The binder in this story covers a surface made of a helix, the edge of a neighboring beta strand and a few loops. That surface belongs to a putative pterin-4-alpha-carbinolamine dehydratase from Aeromicrobium, and the binder is a 94-residue miniprotein. Every structure and outcome here is predicted, and none is measured.

Target: MGTRDGWDVSDEALTKTYEFDDFRAAIDFMSRASERIDELDHHPEWTNVYNRVEVRLQSHDVGRVTERDERLAEVLDACASGRTVEPELDTFGHDPADVRRWGVENGLLDDESAPLDQETFTAYHEAALGPR

Starting binder: QKKKKLTLPLDIKVVPGTEKDLTEEQKEEREEMLEEMEEKFEEFIEENDLSEEQKEEFEEIAEKMIKIFEVMNRRKSPYAFGVQPLSNSKLELN

Backbone model:
């Protein structure tokens, strides 16, 4: 089977074309995805044409598909559906809701709709440990 | 309310980068590309005689396009993201 959840799968690449209602929706998708791409430090090959975003994922250091590509595909699918995808972060066992509220109170997050990141979880965890 | 369909001045196309640091020349080229994007967006506003509401809608989209460009160019890569000066993408403004 050369597809999985709308992705064309090969040893060399994962490819998918997303279609949106209009250009604005496609750009909104790319903007949301860009925040997650920045956090993952793994970048797609993509092109926007009108309401479409054509995506190709490959780990260019090895010339094939790796777990990094599969993770990015999952993240892109979530962004396209409008779901918020939390990165795989080391939570230290803390409740994300508590971390988010603390992060806003301490100026690490702009507001409670901001995505959580590793910096905020780590800062919260260090604060919870107290001075050493 | 009549909507206005416009041809955008730029496409977004991103190719994957490599893991190596950018040279100073490559960093400068990326800054020049960002400046060119901003100039093209300003020219677009002037050339299309947008209402204030249409201008605000376009600027919101332009800001997102710039952010996408900046994030994709944070990859340390000599194969970084290119800006296409002509576009077939159409934007509908209220």
């Amino acid at each position: 089977m050369g597809t999985r959840d709308g992705w064309d799968v090969s040893d060399e690449a994962l490819t998918k074309t997303y279609e949106f209602d209009d250009f604005r929706a496609a750009i909104d998708f790319m903007s949301r995805a860009s925040e997650r791409i920045d956090e993952l430090d793994h970048h797609p090959e993509w092109t926007n044409v009108y309401n479409r975003v054509e995506v190709r994922l490959q780990s260019h250091d090895v010339g094939r598909v790796t777990e990094r590509d599969e993770r990015l595909a999952e993240v892109l699918d979530a962004c396209a559906s409008g779901r918020t995808v939390e990165p795989e972060l080391d939570t230290f066992g803390h409740d994300p809701a508590d971390v988010r509220r603390w992060g806003v109170e301490n100026g690490l997050l702009d507001d409670e709709s901001a995505p959580l990141d590793q910096e905020t979880f780590t800062a919260y965890h260090e604060a919870a440990l107290g001075p050493r | 309310q009549k909507k206005k369909k416009l041809t955008l001045p730029l496409d977004i196309k991103v190719v994957p980068g490599t893991e190596k640091d950018l040279t100073e020349e490559q960093k400068e080229e990326r800054e020049e590309m960002l400046e060119e994007m901003e100039e093209k967006f300003e020219e677009f506003i002037e050339e299309n005689d947008l209402s204030e509401e249409q201008k605000e809608e376009f600027e919101e989209i332009a800001e997102k396009m710039i952010k996408i460009f900046e994030v994709m160019n944070r990859r340390k890569s000599p194969y970084a993201f290119g800006v296409q000066p002509l576009s077939n993408s159409k934007l509908e403004l209220n």

Each trial swaps one or more binder residues in the parent, the best design so far.

## Trial 1: M72R

The binder's M72, on its second helix, rests against the target's H43, P44 and W46. Carrying M72R, the binder is predicted to attach less firmly. Arginine finds no lasting contact, probably because its charged tip suits this cluster of rings poorly.

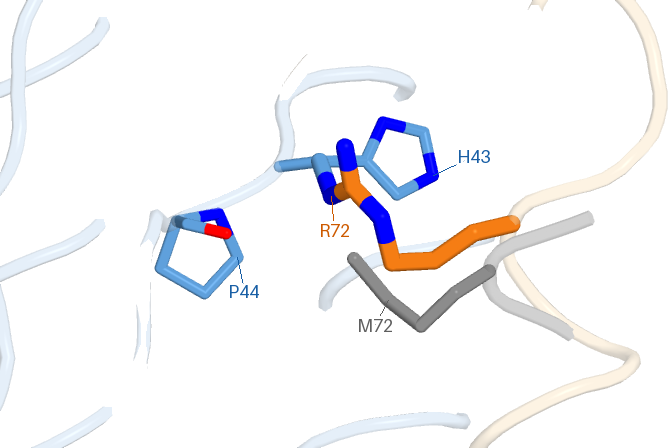
M72R near the target's H43 and P44, with the old binder overlaid on the new pose (old side chain gray, new orange, target residues blue). Dashes in these pictures mark polar contacts in a single prediction; some don't hold up in repeat predictions, and the text doesn't count them.

## Trial 2: V71H

Next door, V71 touches the target's S34 and D38. The predicted outcome for V71H against the parent is a wash. Histidine keeps those contacts, reaches the target's E35 and hydrogen-bonds to D38. The new bond may only repay the cost of shedding water, and valine stays.

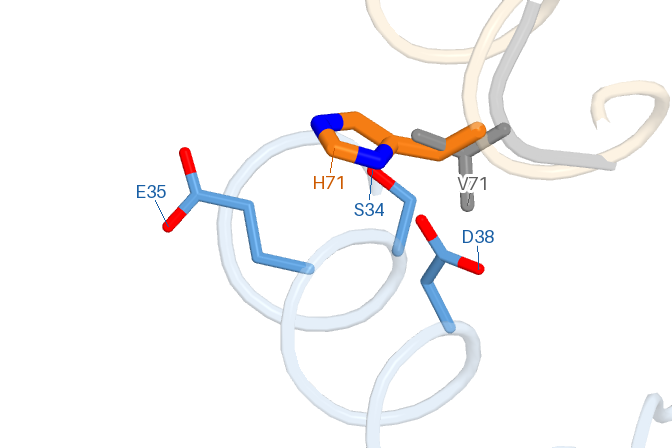
V71H with the target's S34, E35 and D38.

## Trial 3: P85K

P85, in the binder's third strand, has no stable contact with the target. The modelled affinity of P85K comes out ahead, making it the new parent.

The pose shifts. K85 lies against the target's T47 and forms backbone hydrogen bonds with W46 and N48, taking over from the binder's V14 and I12. Proline has no backbone NH to donate, so removing it probably frees this strand to pair with the target's. Lysine's charge may be incidental.

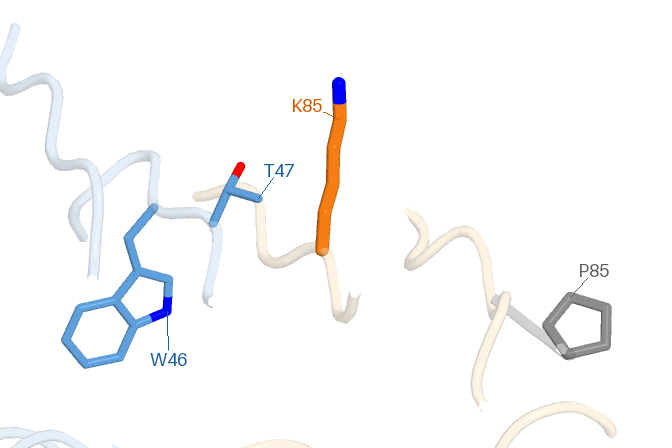
P85K with the target's W46 and T47, the old binder overlaid on the new pose.

## Trial 4: A80S, Q84L and L86I

The binder's loop residue A80 grazes the target's D41 and H43. In the third strand, Q84 sits against the target's W46 and L86 brushes N48. Together, the swaps are predicted to stabilize binding, and all three carry forward.

S80 contacts D41 and hydrogen-bonds to H43, L84 stays against W46, and I86 meets F23 and N48. Better nonpolar packing and the added bond could both help, but no swap can be credited alone.

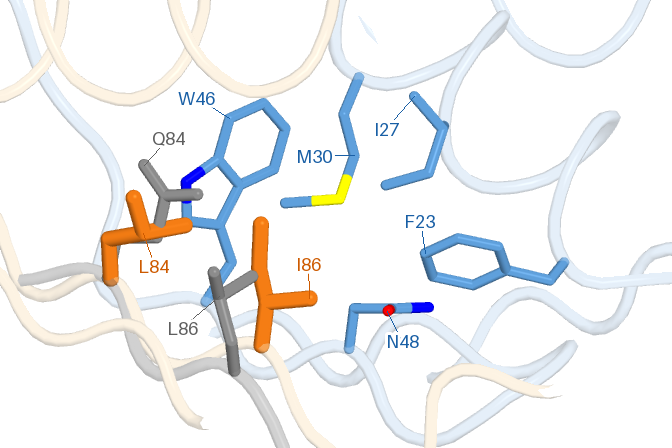
L86I and Q84L with the target's F23, I27, M30, W46 and N48.

## Trial 5: S89A

S89, in the loop after that strand, now touches the target's F23. With S89A, the binder is expected to hold more firmly, and this becomes the parent. Alanine keeps the contact, and its methyl group plausibly suits an aromatic face better than a hydroxyl does. Nearby, the binder's I86 reaches the target's I27, and S87 gains a hydrogen bond to the target's N48 backbone.

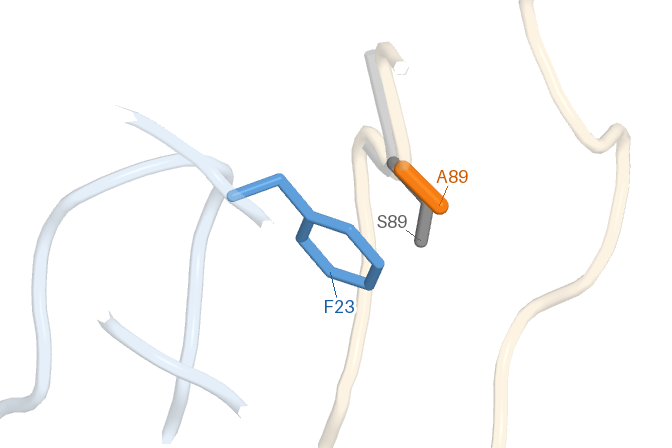
S89A beside the target's F23.

## Trial 6: I68W

The binder's helical I68 nestles against I27, M30 and S31 on the target's helix. The computed result for I68W is a large loss. Tryptophan keeps I27 and M30 but loses S31, while the binder's M65 and I86 part from the target's I27 and F23, respectively. The ring is probably too bulky for this space.

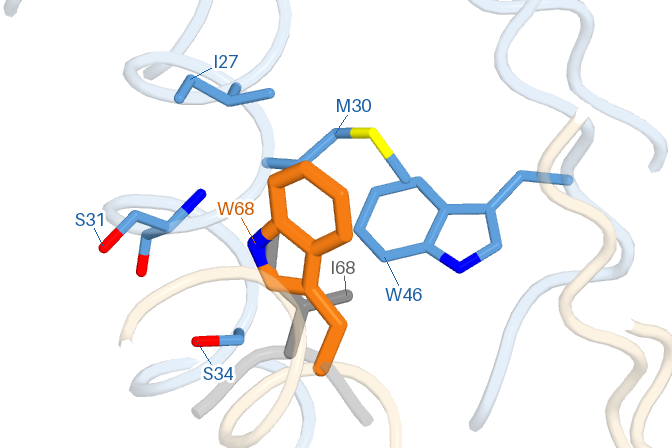
I68W among the target's I27, M30, S31, S34 and W46.

## Trial 7: M72F

M72 still rests against the target's H43, P44 and W46. In predicted affinity, M72F falls behind the parent. Phenylalanine touches the same residues, but the binder's R74 loses a backbone hydrogen bond to H43. Taken with the arginine result, this suggests a site that wants a side chain both nonpolar and flexible.

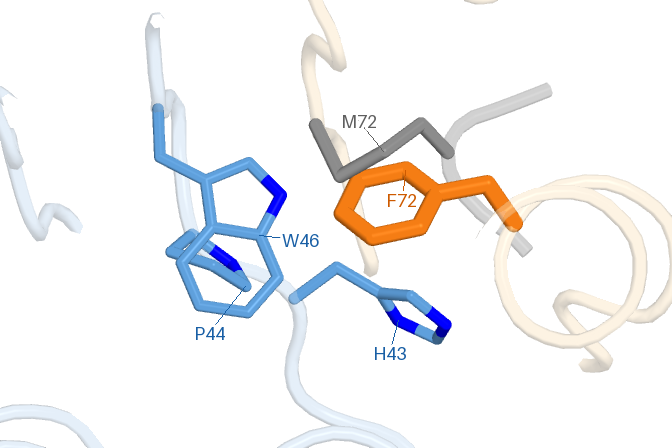
M72F with the target's H43, P44 and W46.

## Trial 8: F81W

F81, in the loop before the binder's third strand, lies against the target's E45 and H60. The modelled verdict on F81W is neutral, so phenylalanine stays. Tryptophan gives up E45 but touches and hydrogen-bonds to H60, apparently an even trade.

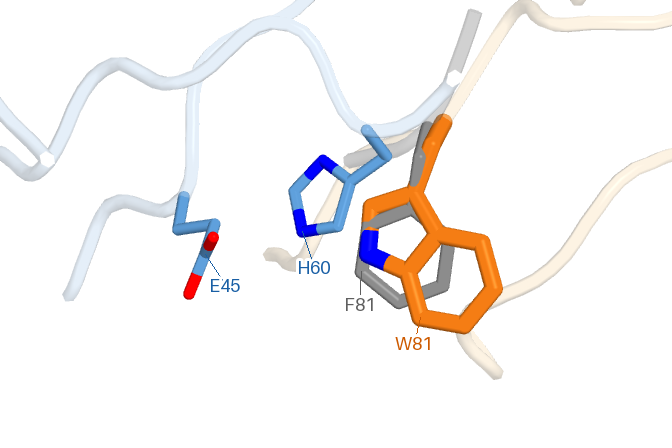
F81W with the target's E45 and H60.

## Trial 9: K90W

K90, in the binder's fourth strand, leans on the target's Y50. Carrying K90W, the binder is predicted to grip less firmly. Tryptophan also meets Y50, but the binder's N88 loses touch with it, and S87 drops its side-chain bond to the target's N48. The larger ring may unsettle its neighbors.

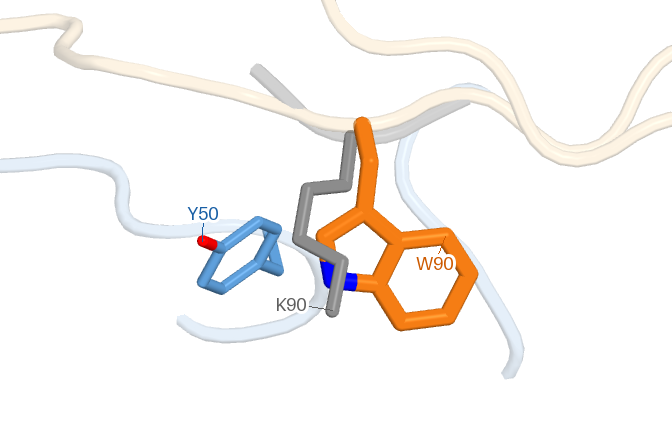
K90W beside the target's Y50, the old binder overlaid on the new pose.

## Trial 10: K64Q

The binder's helical K64 forms a salt bridge with the target's D28 and touches S31, close to the like charge of R24. K64Q brings a predicted loss. Glutamine contacts I27 and S31 and hydrogen-bonds to D28. The salt bridge seems to be worth more than relief from the nearby repulsion.

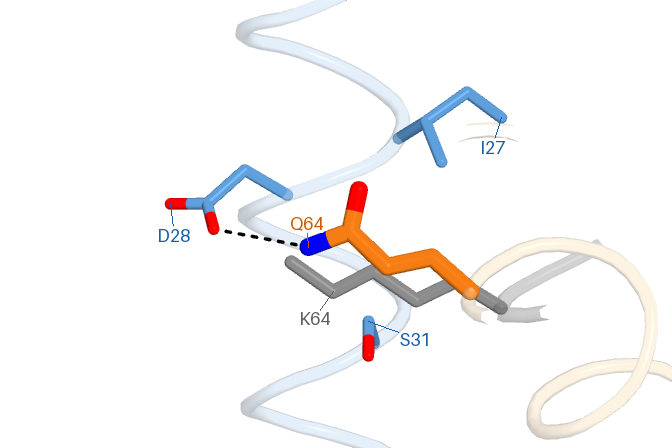
K64Q with the target's I27, D28 and S31.

## Trial 11: S87F

In the binder's third strand, S87 pairs its backbone with the target's N48 and Y50, and its hydroxyl bonds to N48's backbone. The computed affinity of S87F trails the parent's. Phenylalanine preserves the pairing and contacts the target's T47 and V49, which probably cannot make up for the missing hydroxyl bond.

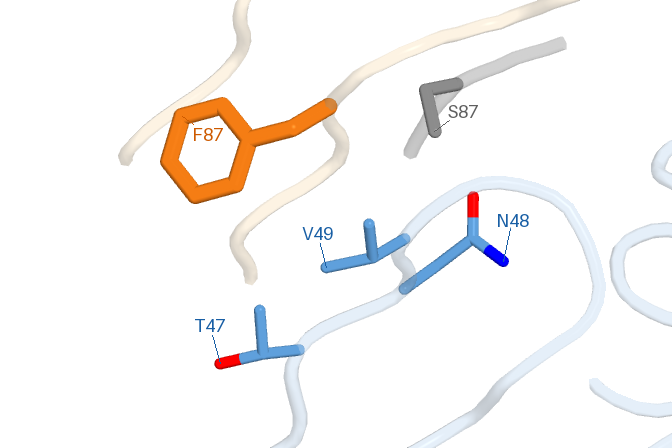
S87F with the target's T47, N48 and V49.

## Trial 12: F81H

The binder's F81 lies across the target's E45 and H60. F81H is predicted to destabilize binding. Histidine keeps both contacts and adds a hydrogen bond to E45, so the contacts alone don't explain this. Since tryptophan was tolerated, a larger, less polar ring may be what matters.

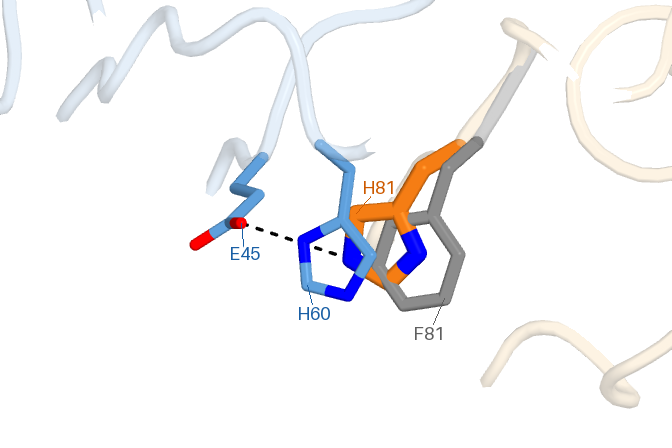
F81H with the target's E45 and H60, the old binder overlaid on the new pose.

## Trial 13: Y79M

In the same loop, Y79 touches the target's D61. With Y79M, the binder is expected to attach less firmly. Methionine still reaches D61, but the binder's R74 and S87 lose hydrogen bonds to the target's H43 and N48. Why the effect spreads so far is unclear.

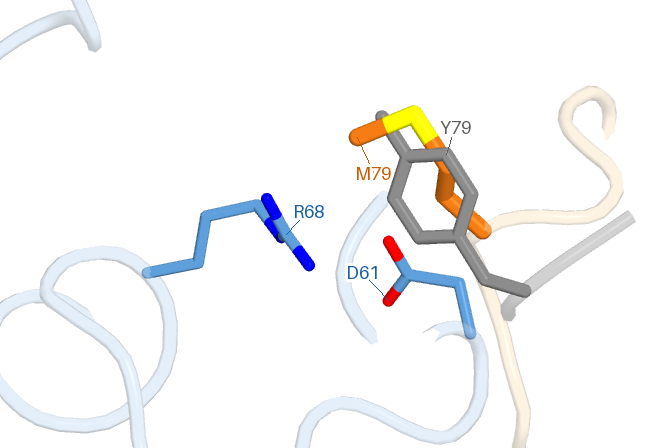
Y79M near the target's D61 and R68.

## Trial 14: N88Y

The binder's loop residue N88 rests against the target's Y50. The modelled outcome for N88Y is a loss. Tyrosine only skims Y50, and neighboring S87 loses both its backbone pairing with Y50 and its hydroxyl bond to the target's N48. The bulkier residue may pry up the end of the strand.

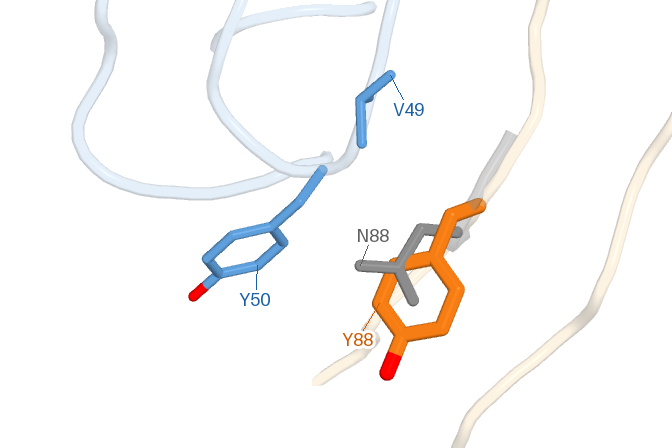
N88Y with the target's V49 and Y50.

## Trial 15: E60D, F81T and N88F

The binder's helical E60 forms a salt bridge with the target's R24, while F81 touches the target's E45 and H60, and N88 its Y50. This trio's predicted affinity comes out behind. T81 and F88 keep their partners, but D60 loses the bridge and sits near the target's D28, a like charge. Any of the three could contribute.

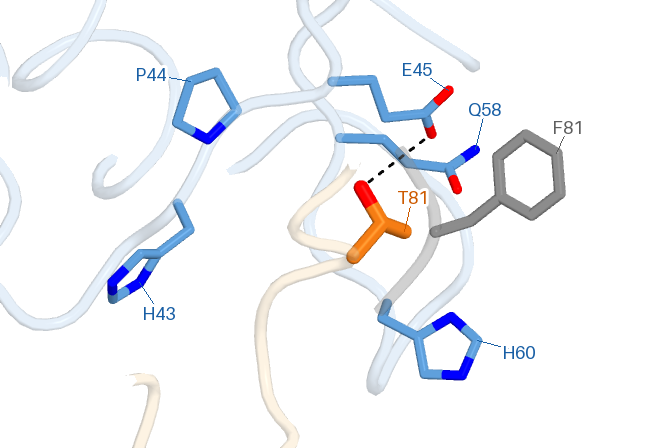
F81T with the target's H43, P44, E45, Q58 and H60.

## Trial 16: F81S, G82F and S87I

The binder's F81 contacts the target's E45 and H60, G82 grazes H43 and P44, and S87 bonds to N48 and Y50. The combination is computed to be strongly destabilizing.

S81 keeps only H60, and F82 makes only glancing contact. I87 retains the backbone pairing and touches the target's V49 but lacks the hydroxyl bond. The binder's S80 also loses its bond to H43. The loop may be distorted, though the swaps' effects can't be separated.

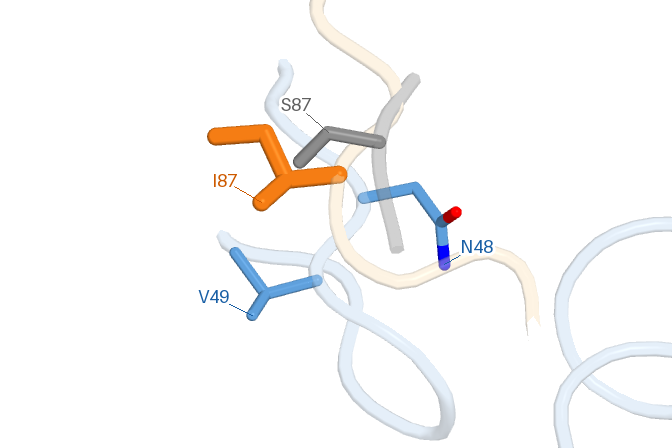
S87I with the target's N48 and V49.

## Trial 17: E60R, L84P and K90F

The binder's E60 pairs with the target's R24, L84 lies against its W46, and K90 against its Y50. Carrying all three swaps, the binder is predicted to hold far less firmly.

R60 finds no regular partner, P84 hardly reaches the target, and F90 stays on Y50. The binder's V83 loses its backbone bonds to the target's P44 and W46. Proline disrupting the strand is a plausible cause, but it isn't tested alone.

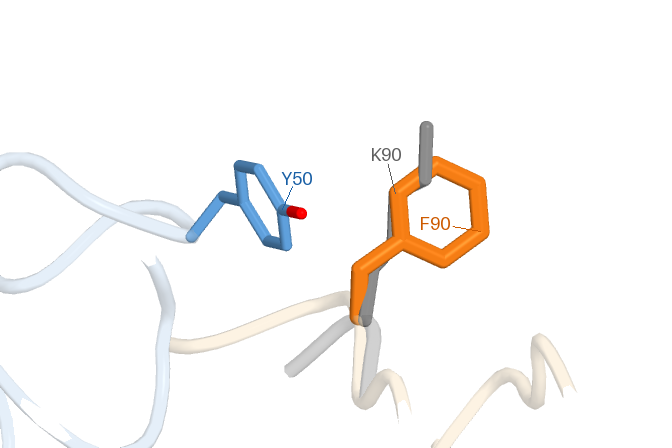
K90F beside the target's Y50, the old binder overlaid on the new pose.

## Trial 18: S80K

The binder's S80 hydrogen-bonds to the target's H43. The expected outcome for S80K is a loss. Lysine gives up that bond and merely brushes the target's H60, while the binder's S77 loses a backbone bond to the target's D41. A short side chain probably seats this loop better.

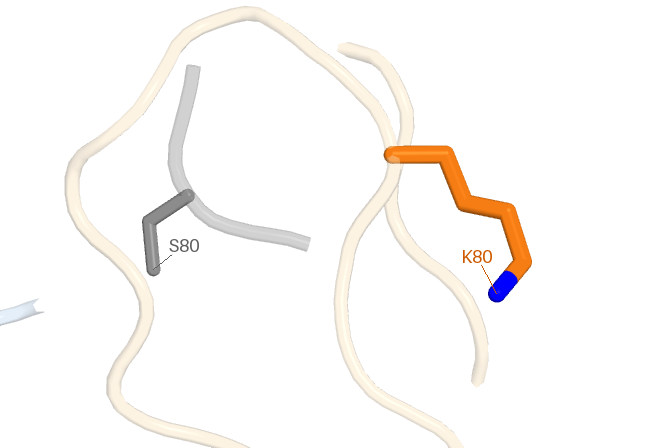
S80K, the old binder overlaid on the new pose, with no target residue close enough to draw.

## Trial 19: E60I

The binder's E60 makes its salt bridge with the target's R24. In modelled affinity, E60I comes out even, and the parent stays. Isoleucine has no persistent target contact, so this bridge looks dispensable, perhaps because the binder's E57 also pairs with R24.

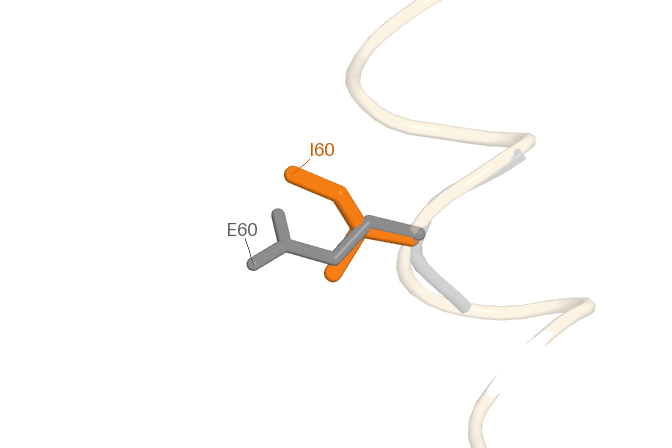
E60I, the old binder overlaid on the new pose, with no target residue close enough to draw.

## What this target wants

The best design comes from trial 5 and carries A80S, Q84L, P85K, L86I and S89A. It is predicted to bind far better than the start, with a confidently modelled interface.

Final binder: QKKKKLTLPLDIKVVPGTEKDLTEEQKEEREEMLEEMEEKFEEFIEENDLSEEQKEEFEEIAEKMIKIFEVMNRRKSPYSFGVLKISNAKLELN

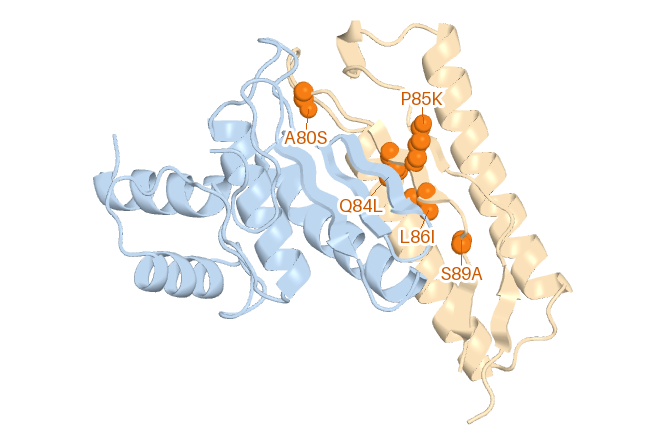
The final complex, with the target pale blue, the binder pale orange and side chains changed from the start as orange spheres.

The predictions favor a proline-free binder strand, with V83, K85 and S87 pairing along the target's backbone from P44 to Y50. Modest nonpolar side chains suit the adjoining surface: L84 against the target's W46, and I86 and A89 against its F23.

On the binder's helix, they favor a compact I68 against the target's I27 and M30, a flexible M72 against H43, P44 and W46, and a positive K64 facing D28. Binder positions 60 and 71 look more forgiving. Elsewhere on the binder, they favor small hydroxyl groups at 80 and 87, tyrosine at 79, and phenylalanine or tryptophan at 81.

The changes to avoid are bulky rings at binder positions 68, 72, 87, 88 and 90, arginine at 72, lysine at 80, and anything that loosens the strand pairing. An extra hydrogen bond is no guarantee of tighter predicted binding.